Target, an ArnR1-like winged helix-turn-helix domain-containing protein from Nitrososphaerota: MSERWSPEDNETLWPWLLRGIYEMKGGVVGRTVLMTNVVEYIKAKNYWGNELELEKYLRINAGDSYRRNLYKITRWMIDRGFLRNHADFHEVSITRQGINMLGKHFPEFQ

Starting binder, an antibody Fv: VH: EVQLVQSGAEVKKPGESLKISCKGSGYTFTDYEYGWVRQMPGKGLEWMGMIFPARSKTYYSEKFKVQVTISADKSISTAYLQWSSLKASDTAMYYCARDLSPKSSFYGYWGQGTLVTVSS VL: DIVMTQTPLSLSVTPGQPASISCRSSQSLLSPLGRTLLHWYLQKPGQSPQLLIYEASNRASGVPDRFSGSGSGTDFTLKISRVEAEDVGVYYCMQTRSSTRTFGQGTKVEIK

Computed backbone of the complex, before any changes:
């Protein structure tokens, strides 16, 4: 019960997922990615020196919870206009608003 | 009711192999990580390593990396710690532990411990 | 590995008096996700360890409010506002910032 997906989980993870999407597609609005591929990209980049934190948040090492939680954060990001849904809240593209929000969160982006 | 039940005490001789177990019940076994912690007589806690059974992913302390093998059998909700050749310096209490929740990275539940005595 | 250093290693406390235990890490325990990955455990005589404080300052379920944790970065403190007989045992800090977890050496707390 206490480990259900929460609004705080969305606030913690959206910048990193959005960054992954941007980096995979070179900042091109409208090009699509699969969210599971974005997660694998972020793990390979190892931004914080310990991939376990992302894996634990998404329950990557747990059974079916991973896909459910990835759906939840993806839907949350679409609802905020950071992403556009192309299929099943899994195939998405970054929006112009998403690029702007990324730049506000990570100063090295515009 | 979350429970971690470890196998019983062991008395062994140097050079023998050993595999001790930690059985989880009262929850979905594969949702969590399982750590192994050594406590030598009169000494503190030492983290040995851990396993994520759902993907059979393991991590080891550098100190223990070549000395033990950590594994799990999902079908019987059990994690294992294994030595191929015991030494007297392996005499210790061994605890298994499960993280508090799937997203936490700290142990919330502990087994009762398995005392391993290795003497010639 | 991240080295965790506790001080003092032993503490003798008059019942009802406060106690304070320090834990220092060889590198910052703050993650990019904003969590401070430092935890406190108590091992009472003859028992398995039990969780007291997680992520620097959060009390685990059932832990009395006389226990509090604080600190950030590399410096952390566990405080017991009024030590009781049931608080005797060895206190450990543990970091999970690294995939290779490490414990401090332990601080033995006893009643004098």
């Amino acid at each position: 019960m206490s480990e259900r997906w929460s609004p705080e989980d969305n606030e913690t993870l959206w910048p990193w997922l959005l960054r992954g999407i941007y980096e995979m597609k070179g900042g091109v609005v409208g090009r699509t990615v699969l969210m599971t591929n974005v997660v694998e990209y972020i793990k390979a980049k190892n931004y914080w020196g310990n991939e376990l934190e992302l894996e634990k948040y998404l329950r990557i090492n747990a059974g079916d919870s991973y896909r459910r939680n990835l759906y939840k954060i993806t839907r949350w990001m679409i609802d905020r206009g950071f992403l556009r849904n192309h299929a099943d809240f899994h195939e998405v593209s970054i929006t112009r608003q998403g690029i702007n929000m990324l730049g506000k969160h990570f100063p090295e982006f515009q | 009711e979350v429970q971690l039940v470890q196998s019983g005490a062991e008395v062994k001789k140097p050079g023998e192999s050993l595999k001790i177990s930690c059985k989880g019940s009262g929850y979905t076994f594969t949702d969590y990580e399982y750590g192994w912690v050594r406590q030598m007589p009169g000494k503190g806690l030492e983290w040995m390593g851990m396993i994520f059974p759902a993907r059979s992913k393991t991590y080891y302390s550098e100190k223990f990396k070549v000395q033990v093998t950590i594994s799990a059998d999902k079908s019987i909700s059990t994690a294992y710690l294994q030595w191929s050749s015991l030494k007297a310096s392996d005499t210790a209490m061994y605890y298994c532990a499960r993280d508090l929740s799937p997203k936490s990275s700290f142990y919330g539940y502990w087994g009762q411990g398995t005392l391993v005595t290795v003497s010639s | 590995d991240i080295v965790m250093t506790q001080t003092p290693l032993s503490l003798s406390v008059t019942p009802g008096q406060p106690a304070s235990i320090s834990c220092r890490s060889s590198q910052s325990l703050l993650s990019p996700l904003g969590r401070t990955l430092l935890h406190w455990y108590l091992q009472k005589p003859g028992q398995s360890p039990q969780l007291l404080i997680y992520e620097a300052s959060n009390r685990a379920s059932g832990v009395p409010d006389r226990f509090s944790g604080s600190g950030s970065g590399t410096d952390f403190t566990l405080k017991i506002s009024r030590v009781e007989a049931e608080d005797v045992g060895v206190y450990y800090c543990m970091q999970t910032r690294s995939s290779t977890r490490t414990f401090g050496q332990g601080t033995k707390v006893e009643i004098k």

The site centred on target residues W48 to N61, where helix and loop presented a hydrophobic L52, a basic K56 and the acidic E51, E53 and E55. Heavy-chain E33 and D99 formed salt bridges with target K56, while heavy-chain F52 and Y59 lay against target L52. Light-chain P32 and L33 covered the patch around target W16 and W48, and light-chain S31 and R35 held target E53.

Numbering runs sequentially along each chain and follows no antibody scheme. All structures and outcomes here were computed, and none was confirmed by experiment.

In round 1, the variant with light-chain S31N and R97S was expected to bind less tightly than the starting design, which remained the current lead. In CDR-L1, S31 had hydrogen-bonded to target E53, and in CDR-L3, R97 had bonded to the backbone of target W48. The variant could not be placed reliably, so neither the fate of those bonds nor the responsible change was clear.

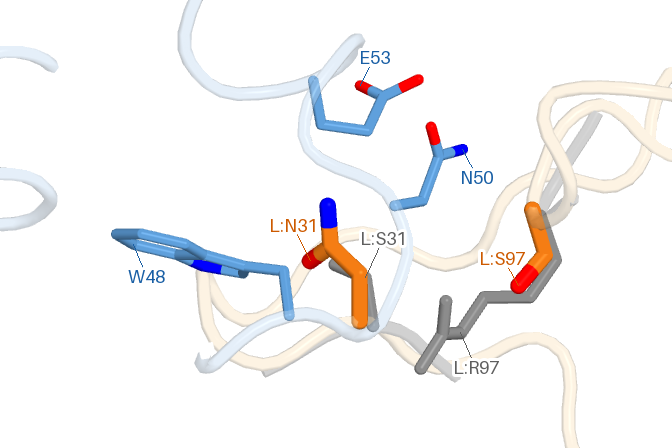
Light-chain S31N and R97S near target W48, N50 and E53, with old side chains gray, new ones orange and target residues blue. Throughout, dashed lines are the polar contacts of just the one model drawn; some don't hold up in repeat predictions, and the text doesn't count them.

Round 2 paired heavy-chain F52Y with light-chain R97E, which improved predicted binding, and both were carried forward. In CDR-H2, tyrosine kept the ring's packing against target L52 and K56 and exchanged target N61 for E55. Light-chain E97 lost the bond to target W48 but kept a backbone bond to N50, which needs no particular side chain. The contacts did not reveal which change supplied the gain.

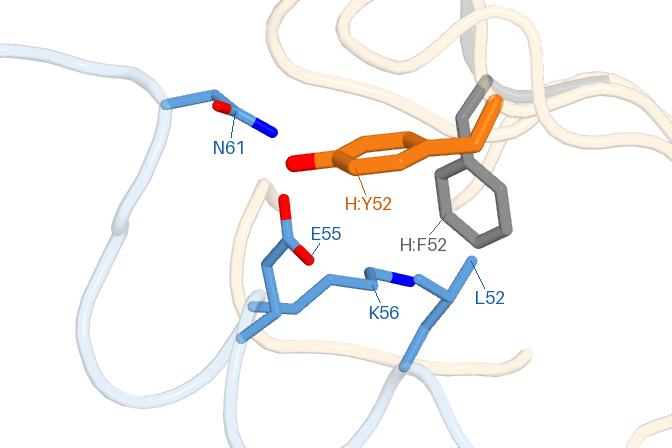
Heavy-chain F52Y with target L52, E55, K56 and N61, the old binder laid onto the new pose.

In round 3, light-chain E97R and R101Y left the modelled hold on the target tighter, and this variant became the current lead. The restored arginine bonded to the backbone of target Y47 and W48. Light-chain R101 had sat close to target K56, another positive charge, whereas tyrosine only grazed target N50. Relief of that repulsion, the added bonds, or both may have helped.

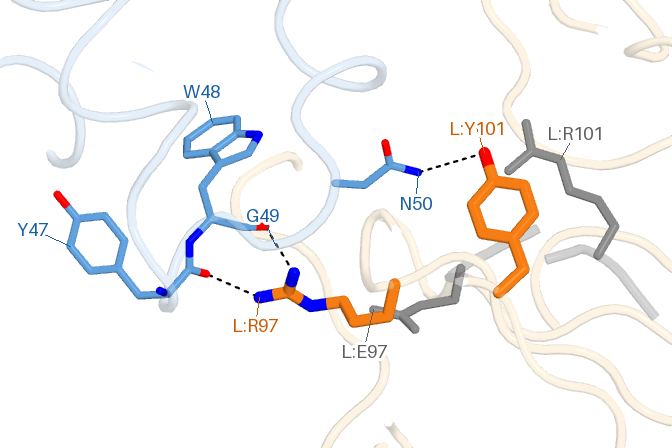
Light-chain E97R and R101Y beside target Y47, W48, G49 and N50.

Round 4 introduced light-chain P32V and T96E, and the predicted affinity came out far behind the current lead. Proline had rested on target W16 and W48, and the backbone of light-chain T96 had bonded to target N50. No dependable pose emerged. Losing proline's rigidity or adding charge near an acidic surface could each have been costly.

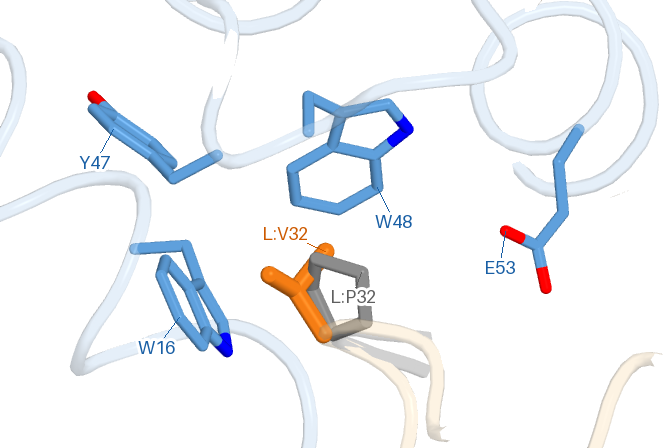
Light-chain P32V laid onto the earlier design's pose, with target W16, Y47, W48 and E53.

Carrying light-chain S98E in round 5, the binder was impaired in predicted binding. Serine and glutamate alike only brushed target G49 and N50, but neighbouring light-chain S99 lost a hydrogen bond to the G49 backbone. The glutamate seemed to bring a charge without a partner and may have unsettled the loop.

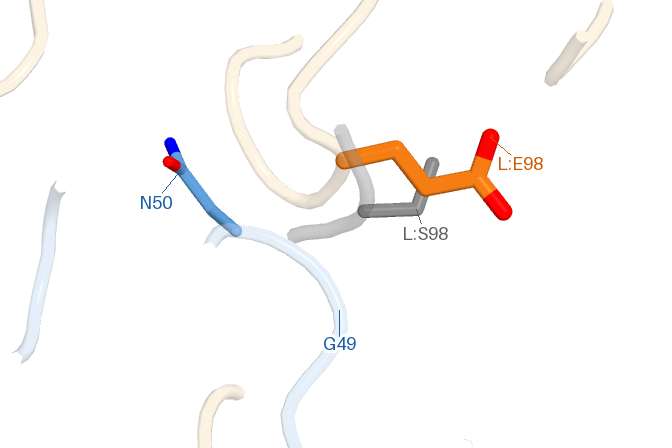
Light-chain S98E next to target G49 and N50.

In round 6, light-chain T96S and S99R roughly tied with the current lead on computed binding and were not kept. Serine preserved the backbone bond to target N50. Arginine bonded to and lay against N50, but the bond from position 99 to the backbone of target E51 disappeared, as did the contact of heavy-chain M50 with target L52. Gains and losses may have cancelled.

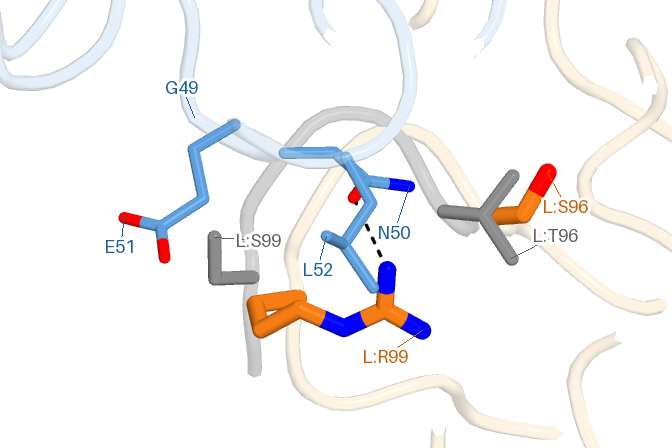
Light-chain T96S and S99R with target G49, N50, E51 and L52.

The round 7 variant, with heavy-chain E33W and K103Y, was expected to bind far less tightly than the current lead. In CDR-H1, E33 had paired with target K56, while K103 in CDR-H3 had contacted target M1, S2 and R59. The new arrangement was uncertain. Replacing a salt-bridge partner with a bulky neutral ring was a plausible cause, although the tyrosine could also have contributed.

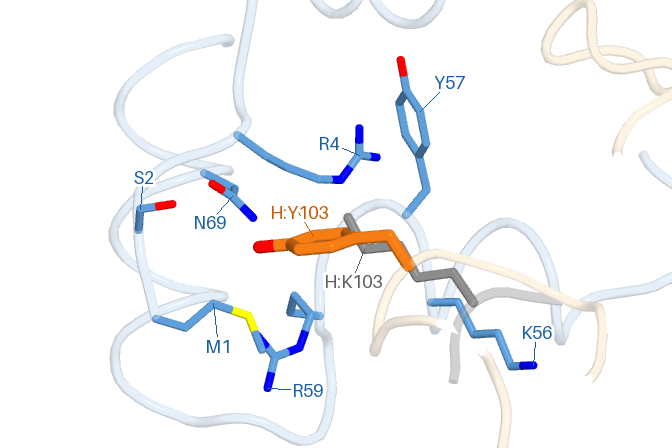
Heavy-chain K103Y among target M1, S2, R4, K56, Y57, R59 and N69.

Round 8 combined heavy-chain K103H with light-chain S31N, which greatly impaired predicted binding. Histidine is shorter than the lysine that had reached the target's N-terminus, and usually uncharged. Asparagine is larger than the serine that had bonded to target E53. S31N had now appeared in two weaker variants without a trustworthy pose, which cast suspicion on it without isolating it.

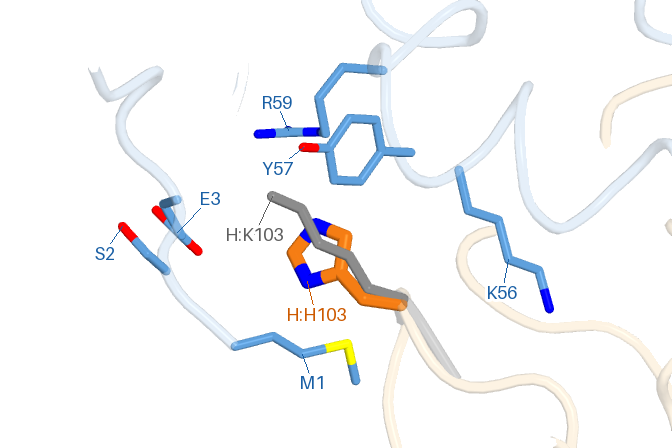
Heavy-chain K103H laid onto the earlier design's pose, near target M1, S2, E3, K56, Y57 and R59.

In round 9, light-chain R97L left the modelled hold far looser, with no reliable placement on the target. A leucine side chain cannot donate the hydrogen bonds that arginine had made to the backbone of target Y47 and W48. Yet glutamate had also lacked them in the improved round 2 design, so placing a hydrophobic group beside polar backbone was probably part of the cost.

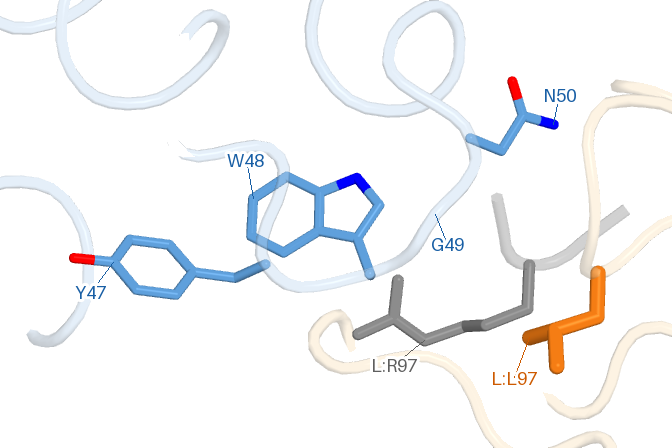
Light-chain R97L beside target Y47, W48, G49 and N50.

With light-chain P32F in round 10, the computed affinity came out behind the current lead. Phenylalanine kept the contacts with target W16 and W48 and added Y47, but light-chain S99 lost its bonds to the backbone of target G49 and E51. The larger ring may have gained local packing at the expense of the fit of CDR-L3.

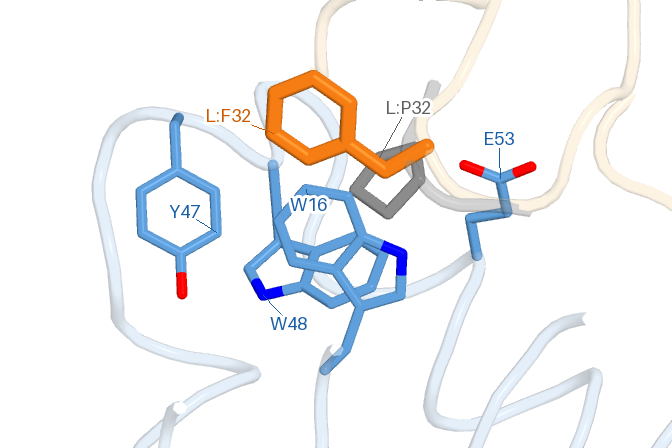
Light-chain P32F with target W16, Y47, W48 and E53.

Carrying heavy-chain K57I and light-chain S31K in round 11, the binder was predicted to be weaker. Isoleucine gave up salt bridges with target E51 and E55 and scarcely reached L52. The new lysine bonded to target N46 and G49 instead of E53. The whole pose shifted, and light-chain P32 lost its packing on target W48, so the new bonds apparently did not repay the losses.

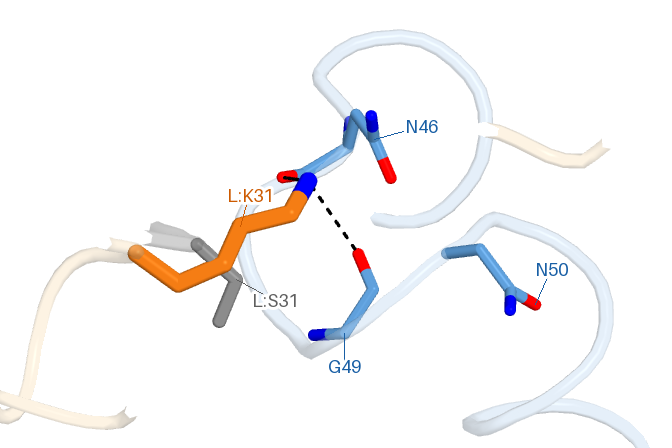
Light-chain S31K near target N46, G49 and N50, the old binder laid onto the new pose.

In round 12, the heavy-chain Y52W variant was expected to bind far less tightly than the current lead. Tyrosine had fitted against target L52 and K56, as had phenylalanine before it. Tryptophan gave no convincing pose, suggesting that this space accepted a single aromatic ring but not the larger indole.

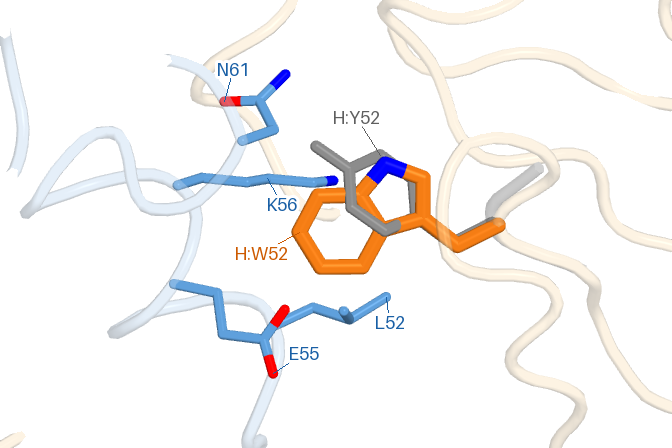
Heavy-chain Y52W laid onto the earlier design's pose, with target L52, E55, K56 and N61.

Round 13 tested heavy-chain S105L, which greatly improved predicted binding and became the current lead. This CDR-H3 serine had only skimmed target N50, E53 and K56, whereas leucine packed against all of them and against target L52. Charged residues have hydrocarbon stems, and leucine probably filled a gap lined by those stems and L52. Elsewhere, heavy-chain K103 gained contact with target Y57, and light-chain P32 with target Y47.

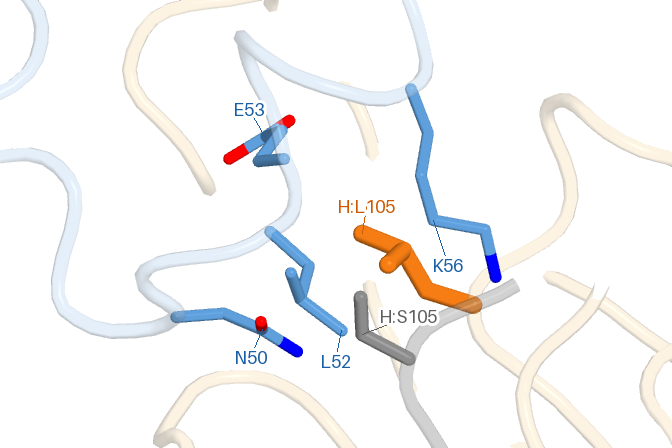
Heavy-chain S105L among target N50, L52, E53 and K56.

In round 14, light-chain S31R and E55M left the modelled hold far looser. Arginine replaced the small hydrogen-bonding partner of target E53, while methionine replaced a CDR-L2 residue that had hardly met target M1. Crowding at light-chain position 31 seemed the likelier cause, but with paired changes and an unresolved pose this remained an inference.

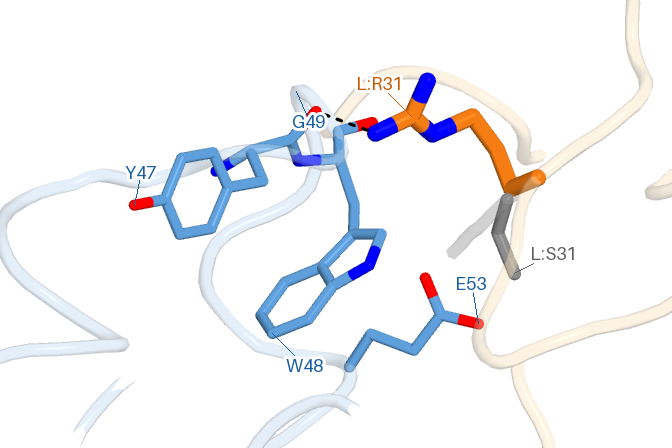
Light-chain S31R near target Y47, W48, G49 and E53.

For heavy-chain L105N in round 15, the predicted affinity came out behind the current lead. Asparagine retained packing only on target E53, losing it on N50, L52 and K56. Because asparagine resembles leucine in shape but ends in a polar amide, the result suggested that this gap preferred a nonpolar tip.

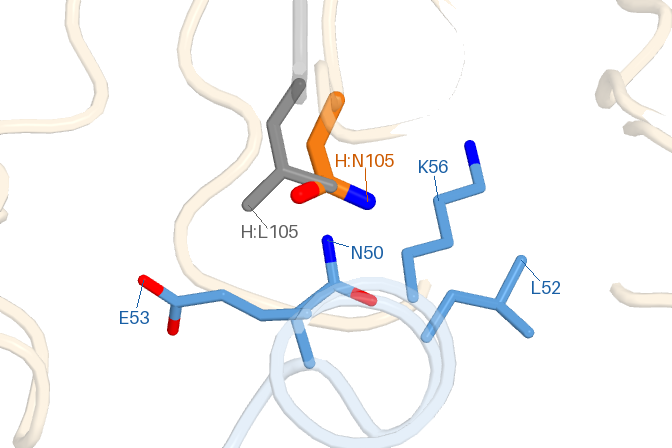
Heavy-chain L105N with target N50, L52, E53 and K56.

Carrying heavy-chain L105I in round 16, the binder was impaired in computed binding. Isoleucine lay against target E53 and K56 but no longer against N50 or L52. It matches leucine in size and hydrophobic character but branches nearer the backbone, so shape appeared to matter as well.

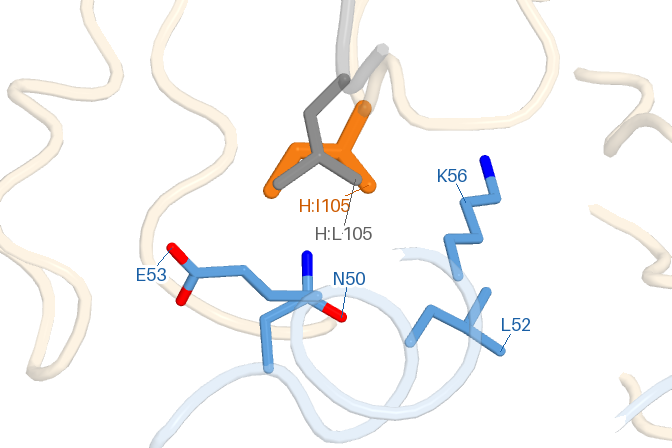
Heavy-chain L105I with target N50, L52, E53 and K56.

In round 17, heavy-chain P102A with light-chain E55W lost to the current lead on predicted binding. Alanine kept contact with target R59 and gained a backbone bond to K56, but gave up proline's packing on target E3. Tryptophan settled against target M1, while light-chain R35 lost its salt bridge with target E53. The losses may have outweighed the gains, though neither change was tested alone.

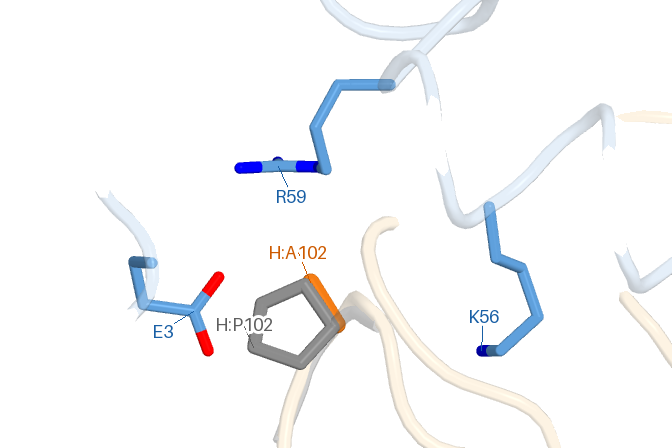
Heavy-chain P102A near target E3, K56 and R59.

The best design overall came from round 13 and was predicted to bind far better than the start. It differed by heavy-chain F52Y and S105L and light-chain R101Y, with light-chain position 97 back at its original arginine.

Final sequence: VH: EVQLVQSGAEVKKPGESLKISCKGSGYTFTDYEYGWVRQMPGKGLEWMGMIYPARSKTYYSEKFKVQVTISADKSISTAYLQWSSLKASDTAMYYCARDLSPKSLFYGYWGQGTLVTVSS VL: DIVMTQTPLSLSVTPGQPASISCRSSQSLLSPLGRTLLHWYLQKPGQSPQLLIYEASNRASGVPDRFSGSGSGTDFTLKISRVEAEDVGVYYCMQTRSSTYTFGQGTKVEIK

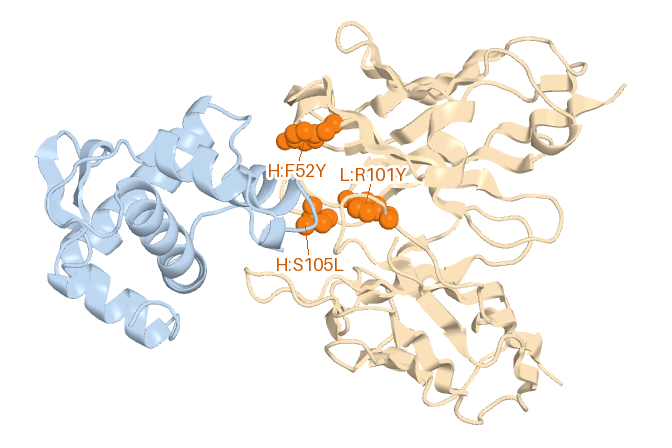
The whole final complex, with the target pale blue, the binder pale orange and side chains that differ from the start as orange spheres.

On the heavy chain, the predictions favored acidic E33 and D99 around target K56, with close packing on target L52 from M50, Y52, Y59 and L105. Leucine at heavy-chain position 105 had the clearest support, outranking serine, asparagine and isoleucine in single changes. Heavy-chain position 52 suited a single aromatic ring, and basic heavy-chain R55 and K57 met target E55 and E51.

On the light chain, the favored design kept P32 and L33 on the target's tryptophan patch, a small S31 and a basic R35 at target E53, and R97 along the backbone of target Y47 and W48. It also had a neutral tyrosine at light-chain position 101, replacing a positive charge near target K56.

The predictions argued most directly against tryptophan at heavy-chain position 52 and against light-chain P32F, R97L and S98E. Enlarging light-chain S31 or removing the charges of heavy-chain E33 and K57 also looked unfavorable, though only in paired changes. Added bulk was favored where it appeared to fill a gap while leaving the surrounding salt bridges and backbone bonds in place.